Nanobody variants against a Paracoccus ChsH2 OB-fold protein

An isoleucine on one strand of the target marks this site, offering the binder both a hydrophobic side chain and backbone hydrogen bonds. The target is the ChsH2 C-terminal OB-fold domain-containing protein from Paracoccus, possibly a single domain of it, and the binder is a nanobody. All structures and binding effects here are computed, not measured.

Target sequence: MAAPSTASLGPEAEYLQALREGRFCFQRTAAGRAVFPPRLAAPGDGAALEWAQSSGRGRVHAVTEQPQKPPAPSRIIAIVEMEEGFRLLSRIETEVPVRIGQCLRAVIAGESDPPHVFFVPQGEQDEG

Starting nanobody: QVQLQESGGGLVQPGGSLRLSCAASGFTLRDYLMNWVRQAPGEGREWVSSIIPIAGLTYYADSVKGRFTIARDNVKNTLYLLMDSLKSDDTAVYYCARTDNIMVVRSLGNLSWGQGTQVTVSS

Backbone model:
């Protein structure tokens, strides 16, 4: 049985399929403005959007701890600013404290249901 | 230039222990998502464990959790897999592998592979 074309899926389904394939994608206008979460057309002006792949590098823009019922540890929830110029709400998996401005790297959990990204701390060192 | 050389495999009785090593050259091991992957006879490859760059968070397949430990020595540029409480089901060729793109946990895609080392657990 032939697989259905991803072109017939909505933007969210295309995003999730890219994650299953190990790609963290976002969208851009022709002018280069990053758009996330995935949409049919750019907010505001309705411009056409092209898919692009993120490097996975970002920084903590805002962060909070979300308490969990013991014995579960608190979750760290952050707004992450990606170097490509978009933001997303996500978890940070870490054993050390994180601060606003902390460098982060995306980790794709493509085999999860649903597929998602989370983030881990990166030092202030160059990634090379 | 990128080279991964596994060693430390061998024959061991059930319940025994082994330490696998993977000497890395041509890159700084600390800067990459590093993985152990295994392939039993007649089977596909199975992800075993990973260690995240820099911070060093570790991840394990359910089948090895609590028995295997991934570790790295950044001075020697060497990755380890410490295997305890070995079972016959652990018999496989074990590969050290570097993730070459964006970090994708539990993935067998986009890896640079070593040559592998045989682990045999006698039943």

Numbering is sequential along each chain and follows no antibody scheme. The isoleucine is target I108, whose backbone pairs with binder M103 and V105 in CDR3, while CDR2 rests against target E93, E95, F118 and V120. Each round mutates the parent sequence, meaning the best design so far, and is compared with it.

In round 1, I102N seems to diminish predicted affinity. Binder I102 in CDR3 lies against target F24 and I108, whereas the variant cannot be placed reliably. A polar amide probably suits this hydrophobic patch poorly. The mutation is dropped.

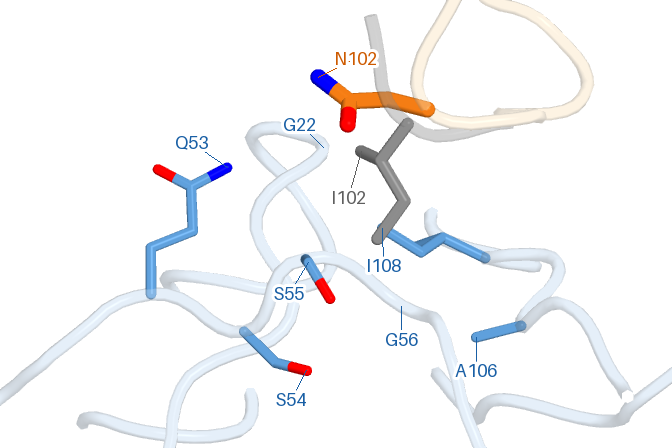
I102N near target S55, G56 and I108, with the old side chain gray, the new one orange and target residues blue. The close-ups each come from a single predicted structure, whose polar contacts are dashed; the text goes by what most predictions agree on, which may be fewer bonds.

In round 2, the I54H+V104M substitution reduces computed affinity and is set aside. In the parent sequence, I54 in CDR2 grazes target Q122 and G123, and V104 in CDR3 meets target G22 and I108. The variant has no dependable pose, leaving open which mutation is responsible.

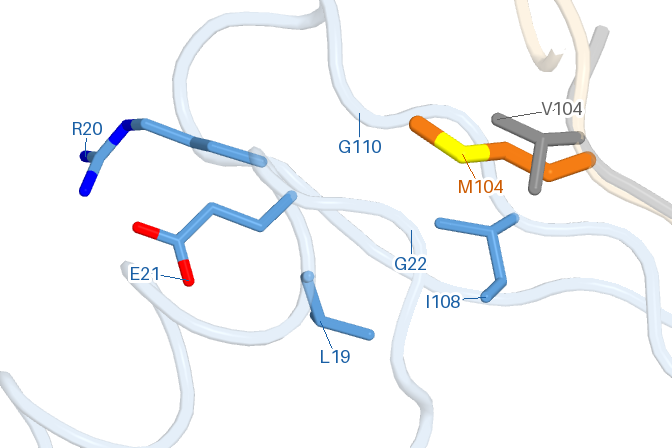
V104M beside target G22 and I108.

When N101G+V104T is introduced in round 3, the modelled complex is much tighter. Binder N101 in CDR3 has no stable contact, and glycine only brushes target R105. Threonine keeps valine's contact with target I108 but loses G22. These contacts do not explain the gain, though glycine may let the loop bend more favorably. Both mutations enter the parent sequence.

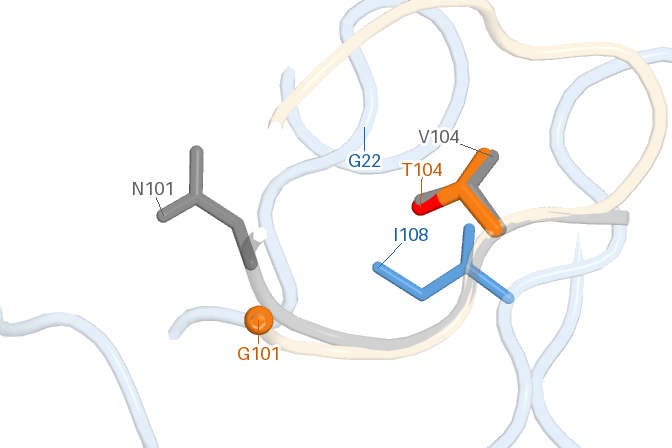
N101G+V104T with target G22 and I108.

In round 4, V105I seems to enhance predicted affinity and is kept. The backbone bond to target I108 persists, and the longer side chain presses against target V107, plausibly burying more hydrophobic surface. Nearby, binder T104 gains contact with target G22, while binder I102 leaves target F24.

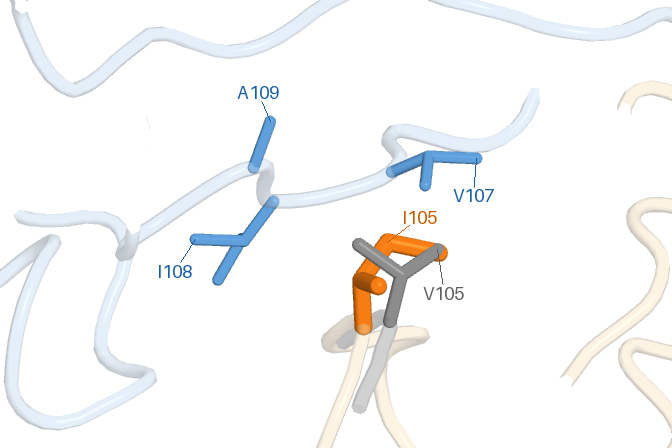
V105I alongside target V107, I108 and A109.

In round 5, the M103L+R106I substitution sharply reduces predicted affinity and is discarded. In the parent's CDR3, M103 lies across target R105 and V107, and R106 forms a salt bridge with target E111. No reliable pose emerges for the variant. Losing the charge pair, branching the side chain at 103, or both could be the cause.

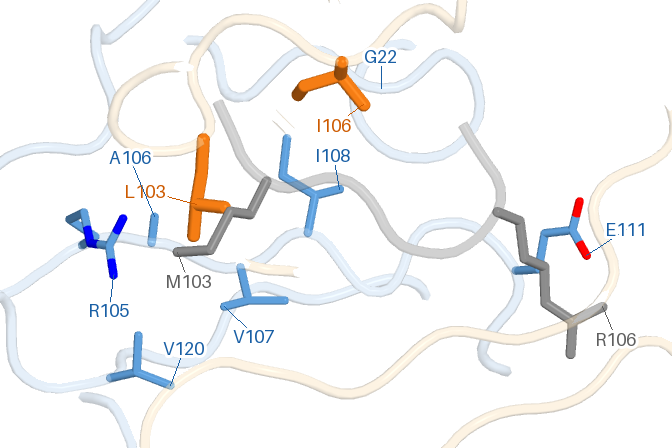
M103L+R106I laid onto the parent's pose, with target R105, V107, I108 and E111.

When I54D+M103I is introduced in round 6, the computed complex is much weaker, so the parent sequence stands. Binder I54 sits on target P121 and binder M103 on the R105 to I108 strand, but the variant's placement is uncertain. Aspartate puts charge at a nonpolar contact, and isoleucine may fit the strand less well than flexible methionine.

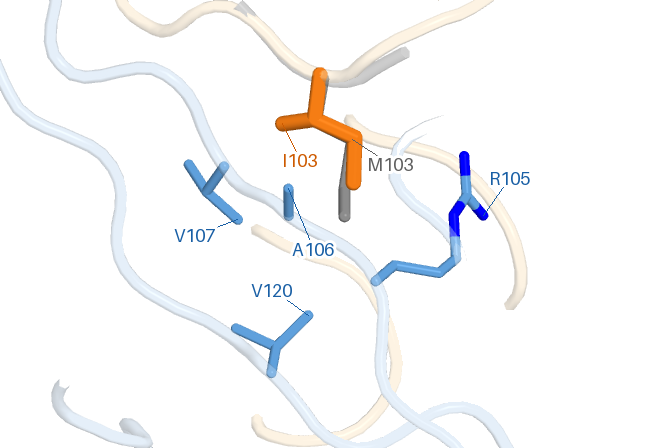
M103I near target R105, V107 and V120.

In round 7, D31S+T104V seems to enhance modelled affinity, and both mutations carry forward. Binder residue 31 in CDR1 keeps its backbone hydrogen bond to target R105, and the restored valine touches target G22 and I108 as threonine does. With contacts unchanged, the reason is unclear; removing a charge or presenting a less polar surface might help.

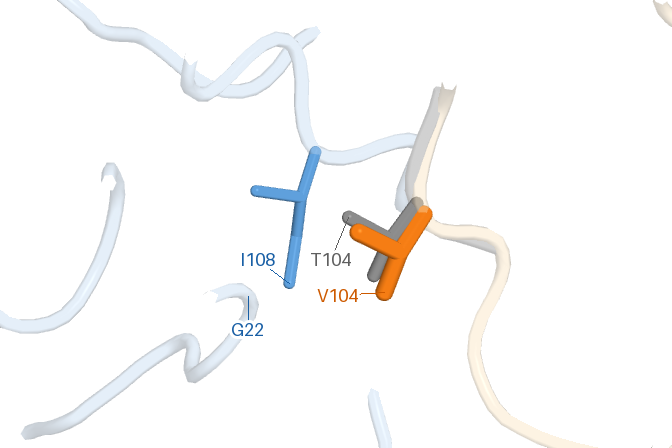
T104V with target G22 and I108.

In round 8, the S31N substitution is about neutral for predicted affinity. Asparagine retains the backbone bond to target R105, touches target G123 and hydrogen bonds to the backbone of target E124. These additions may only repay the cost of displacing water. Serine stays.

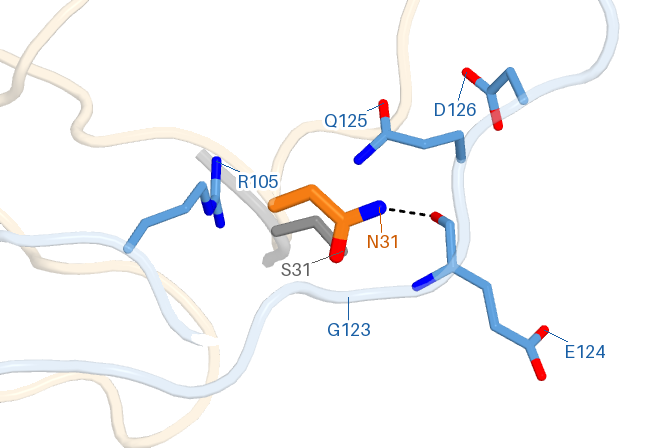
S31N near target R105, G123 and E124.

When M103W+R106H is introduced in round 9, the modelled complex is far weaker, and neither mutation is kept. Tryptophan preserves methionine's contacts and also reaches target V120, while histidine touches target E111 without the salt bridge. Binder S31, P53 and A55 lose their respective contacts with target R105, V120 and T94. Either the missing charge or this wider loosening could account for the result.

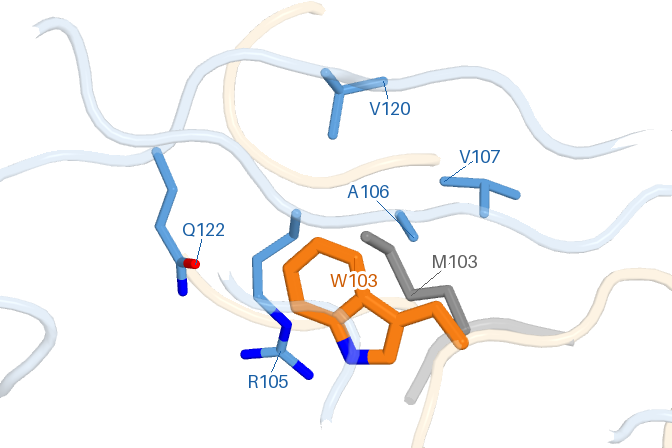
M103W among target R105, V107 and V120.

In round 10, R30T+S31G seems to leave predicted affinity intact. Threonine gives up a faint contact with target E95, and glycine only skims target R105 where serine makes a backbone bond. These CDR1 contacts appear to contribute little. The parent sequence is unchanged.

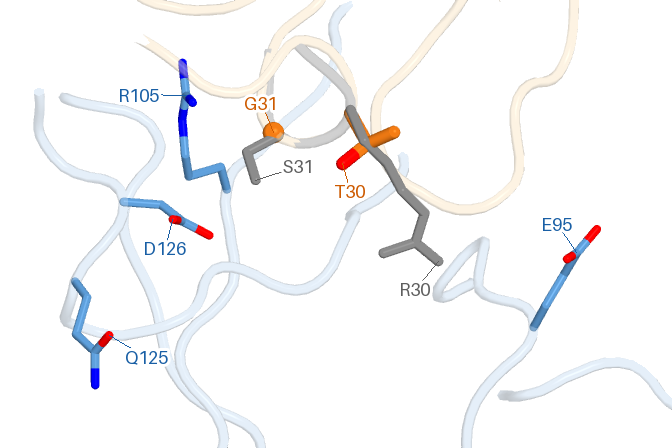
R30T+S31G with target E95 and R105.

In round 11, the I54V+L57F substitution reduces computed affinity and is dropped. Both CDR2 positions keep their partners, 54 on target P121 and 57 on target E93. The contacts offer no explanation, though a smaller valine or a bulkier phenylalanine may fit less closely.

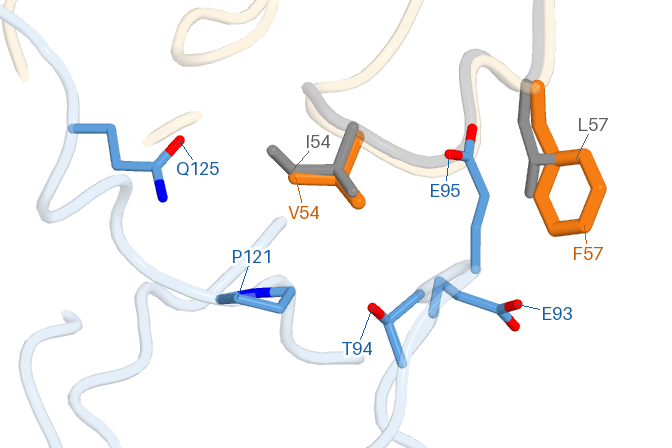
I54V+L57F near target E93, E95 and P121.

When I52F+M103Q is introduced in round 12, the predicted complex is much weaker, and the pair is rejected. Phenylalanine in CDR2 adds target V107 to isoleucine's contact with F118. Glutamine keeps methionine's contacts and adds a backbone bond to target A106. However, the nanobody shifts: binder R30, Y32 and I54 gain target E95, R105 and E93, respectively, while binder A55, L57 and I105 lose target T94, E93 and V107. The new contacts apparently fail to compensate.

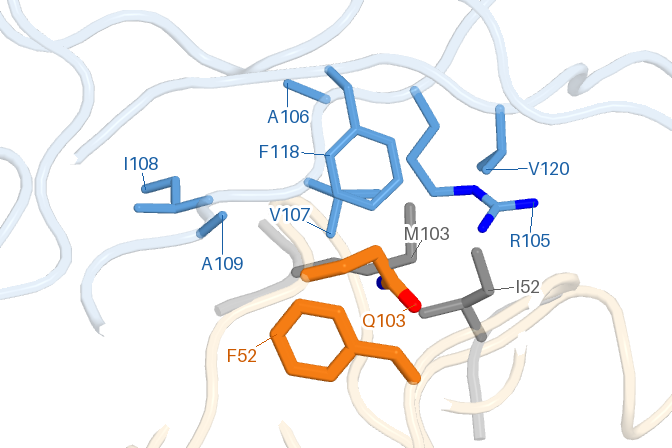
I52F+M103Q with target R105, A106, V107 and F118.

In round 13, Y59T+M103I seems to diminish predicted affinity greatly and is discarded. The variant finds no trustworthy pose. Binder Y59 in CDR2 only grazes target F118 in the parent, whereas M103 engages target R105, V107 and I108. Together with round 6, this casts suspicion on M103I without isolating it.

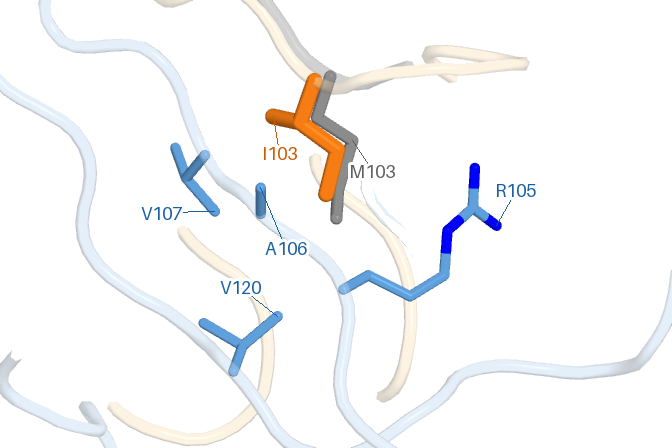
M103I beside target R105, A106 and V107.

In round 14, the I54H substitution is roughly neutral for computed affinity and is not adopted. Histidine still rests on target P121 and adds hydrogen bonds to its backbone and to target D126. This tolerance points toward V104M as the problem in round 2, although the parent sequence differs.

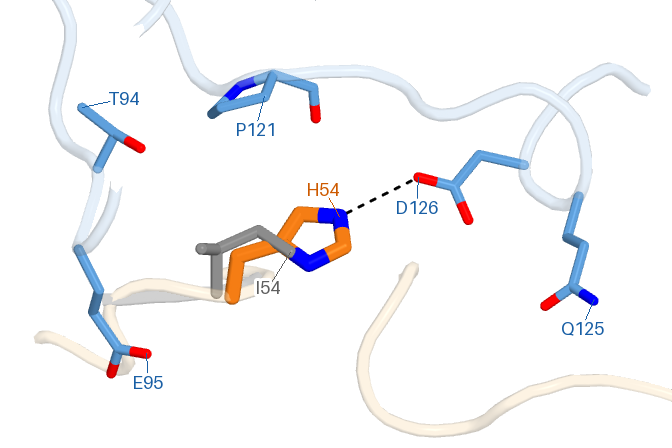
I54H near target P121 and D126.

When M103Y+V104A is introduced in round 15, the modelled complex is about as tight as before, and the parent sequence stays. Tyrosine reproduces methionine's contacts, so a ring can apparently fit here. Alanine holds target I108 but loses G22, and the backbone bond to target R105 passes from binder S31 to G101.

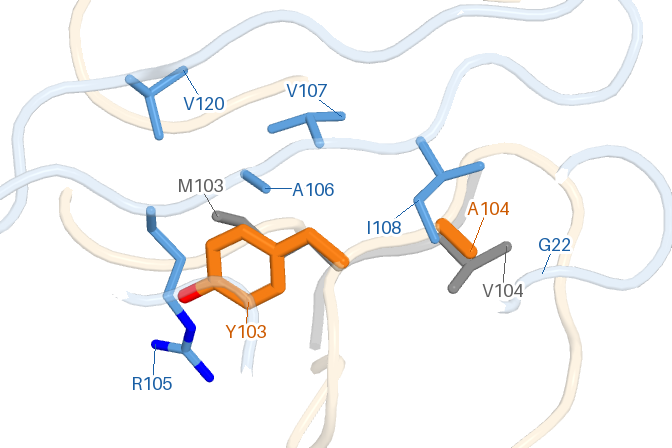
M103Y+V104A with target G22, R105, V107 and I108.

In round 16, I102G seems to diminish predicted affinity severely and is dropped. Isoleucine nestles against target G56 and I108, while glycine scarcely reaches target R105. The bond to that arginine again moves from binder S31 to G101. As with asparagine, lost hydrophobic packing is the likely cause.

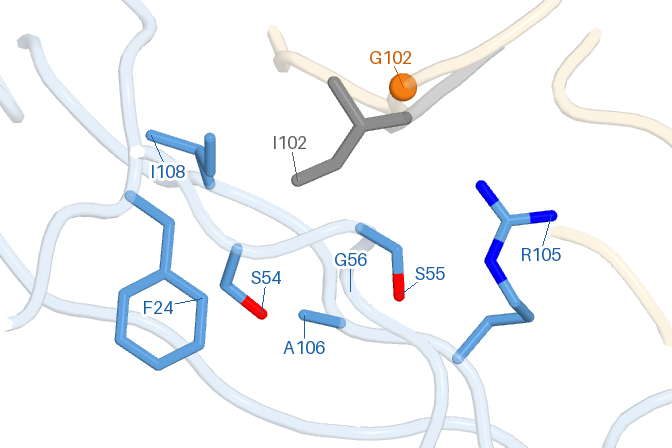
I102G among target F24, G56, R105 and I108.

The best design comes from round 7 and differs from the start by D31S+N101G+V105I. It is predicted to bind far better than the start, with a confidently modelled interface.

Final nanobody: QVQLQESGGGLVQPGGSLRLSCAASGFTLRSYLMNWVRQAPGEGREWVSSIIPIAGLTYYADSVKGRFTIARDNVKNTLYLLMDSLKSDDTAVYYCARTDGIMVIRSLGNLSWGQGTQVTVSS

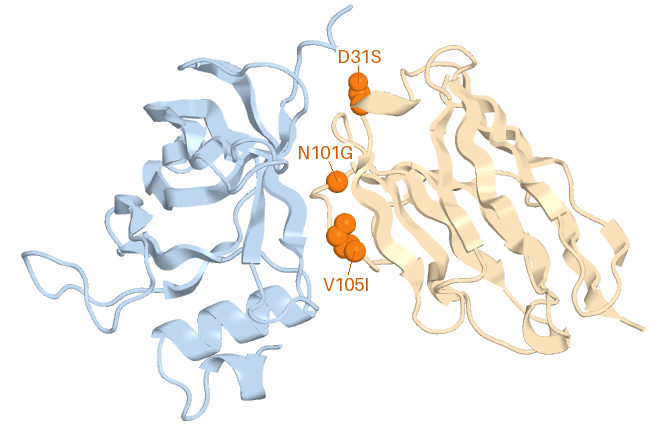
The final complex, with the target pale blue, the binder pale orange and D31S+N101G+V105I as orange spheres.

The predictions favor a CDR3 that pairs its backbone with target I108 through positions 103 and 105 and surrounds those bonds with hydrophobic side chains. Single mutations support isoleucine at binder 102 and 105. Paired mutations suggest methionine at 103, with tyrosine a possible alternative, a compact residue such as valine at 104, and arginine at 106 facing target E111. Binder G101 and S31 accompany gains, but neither is isolated as the cause.

In CDR2, the favored design packs I52, I54 and L57 against target F118, P121 and E93, though binder 54 accepts histidine, and 30 and 31 in CDR1 also tolerate change. The predictions argue against asparagine or glycine at 102 and, less certainly, against leucine, isoleucine, glutamine or tryptophan at 103, methionine at 104, phenylalanine at 52 or 57, and loss of the charge at 106. Extra hydrogen bonds from 31 or 54 bring no clear predicted benefit.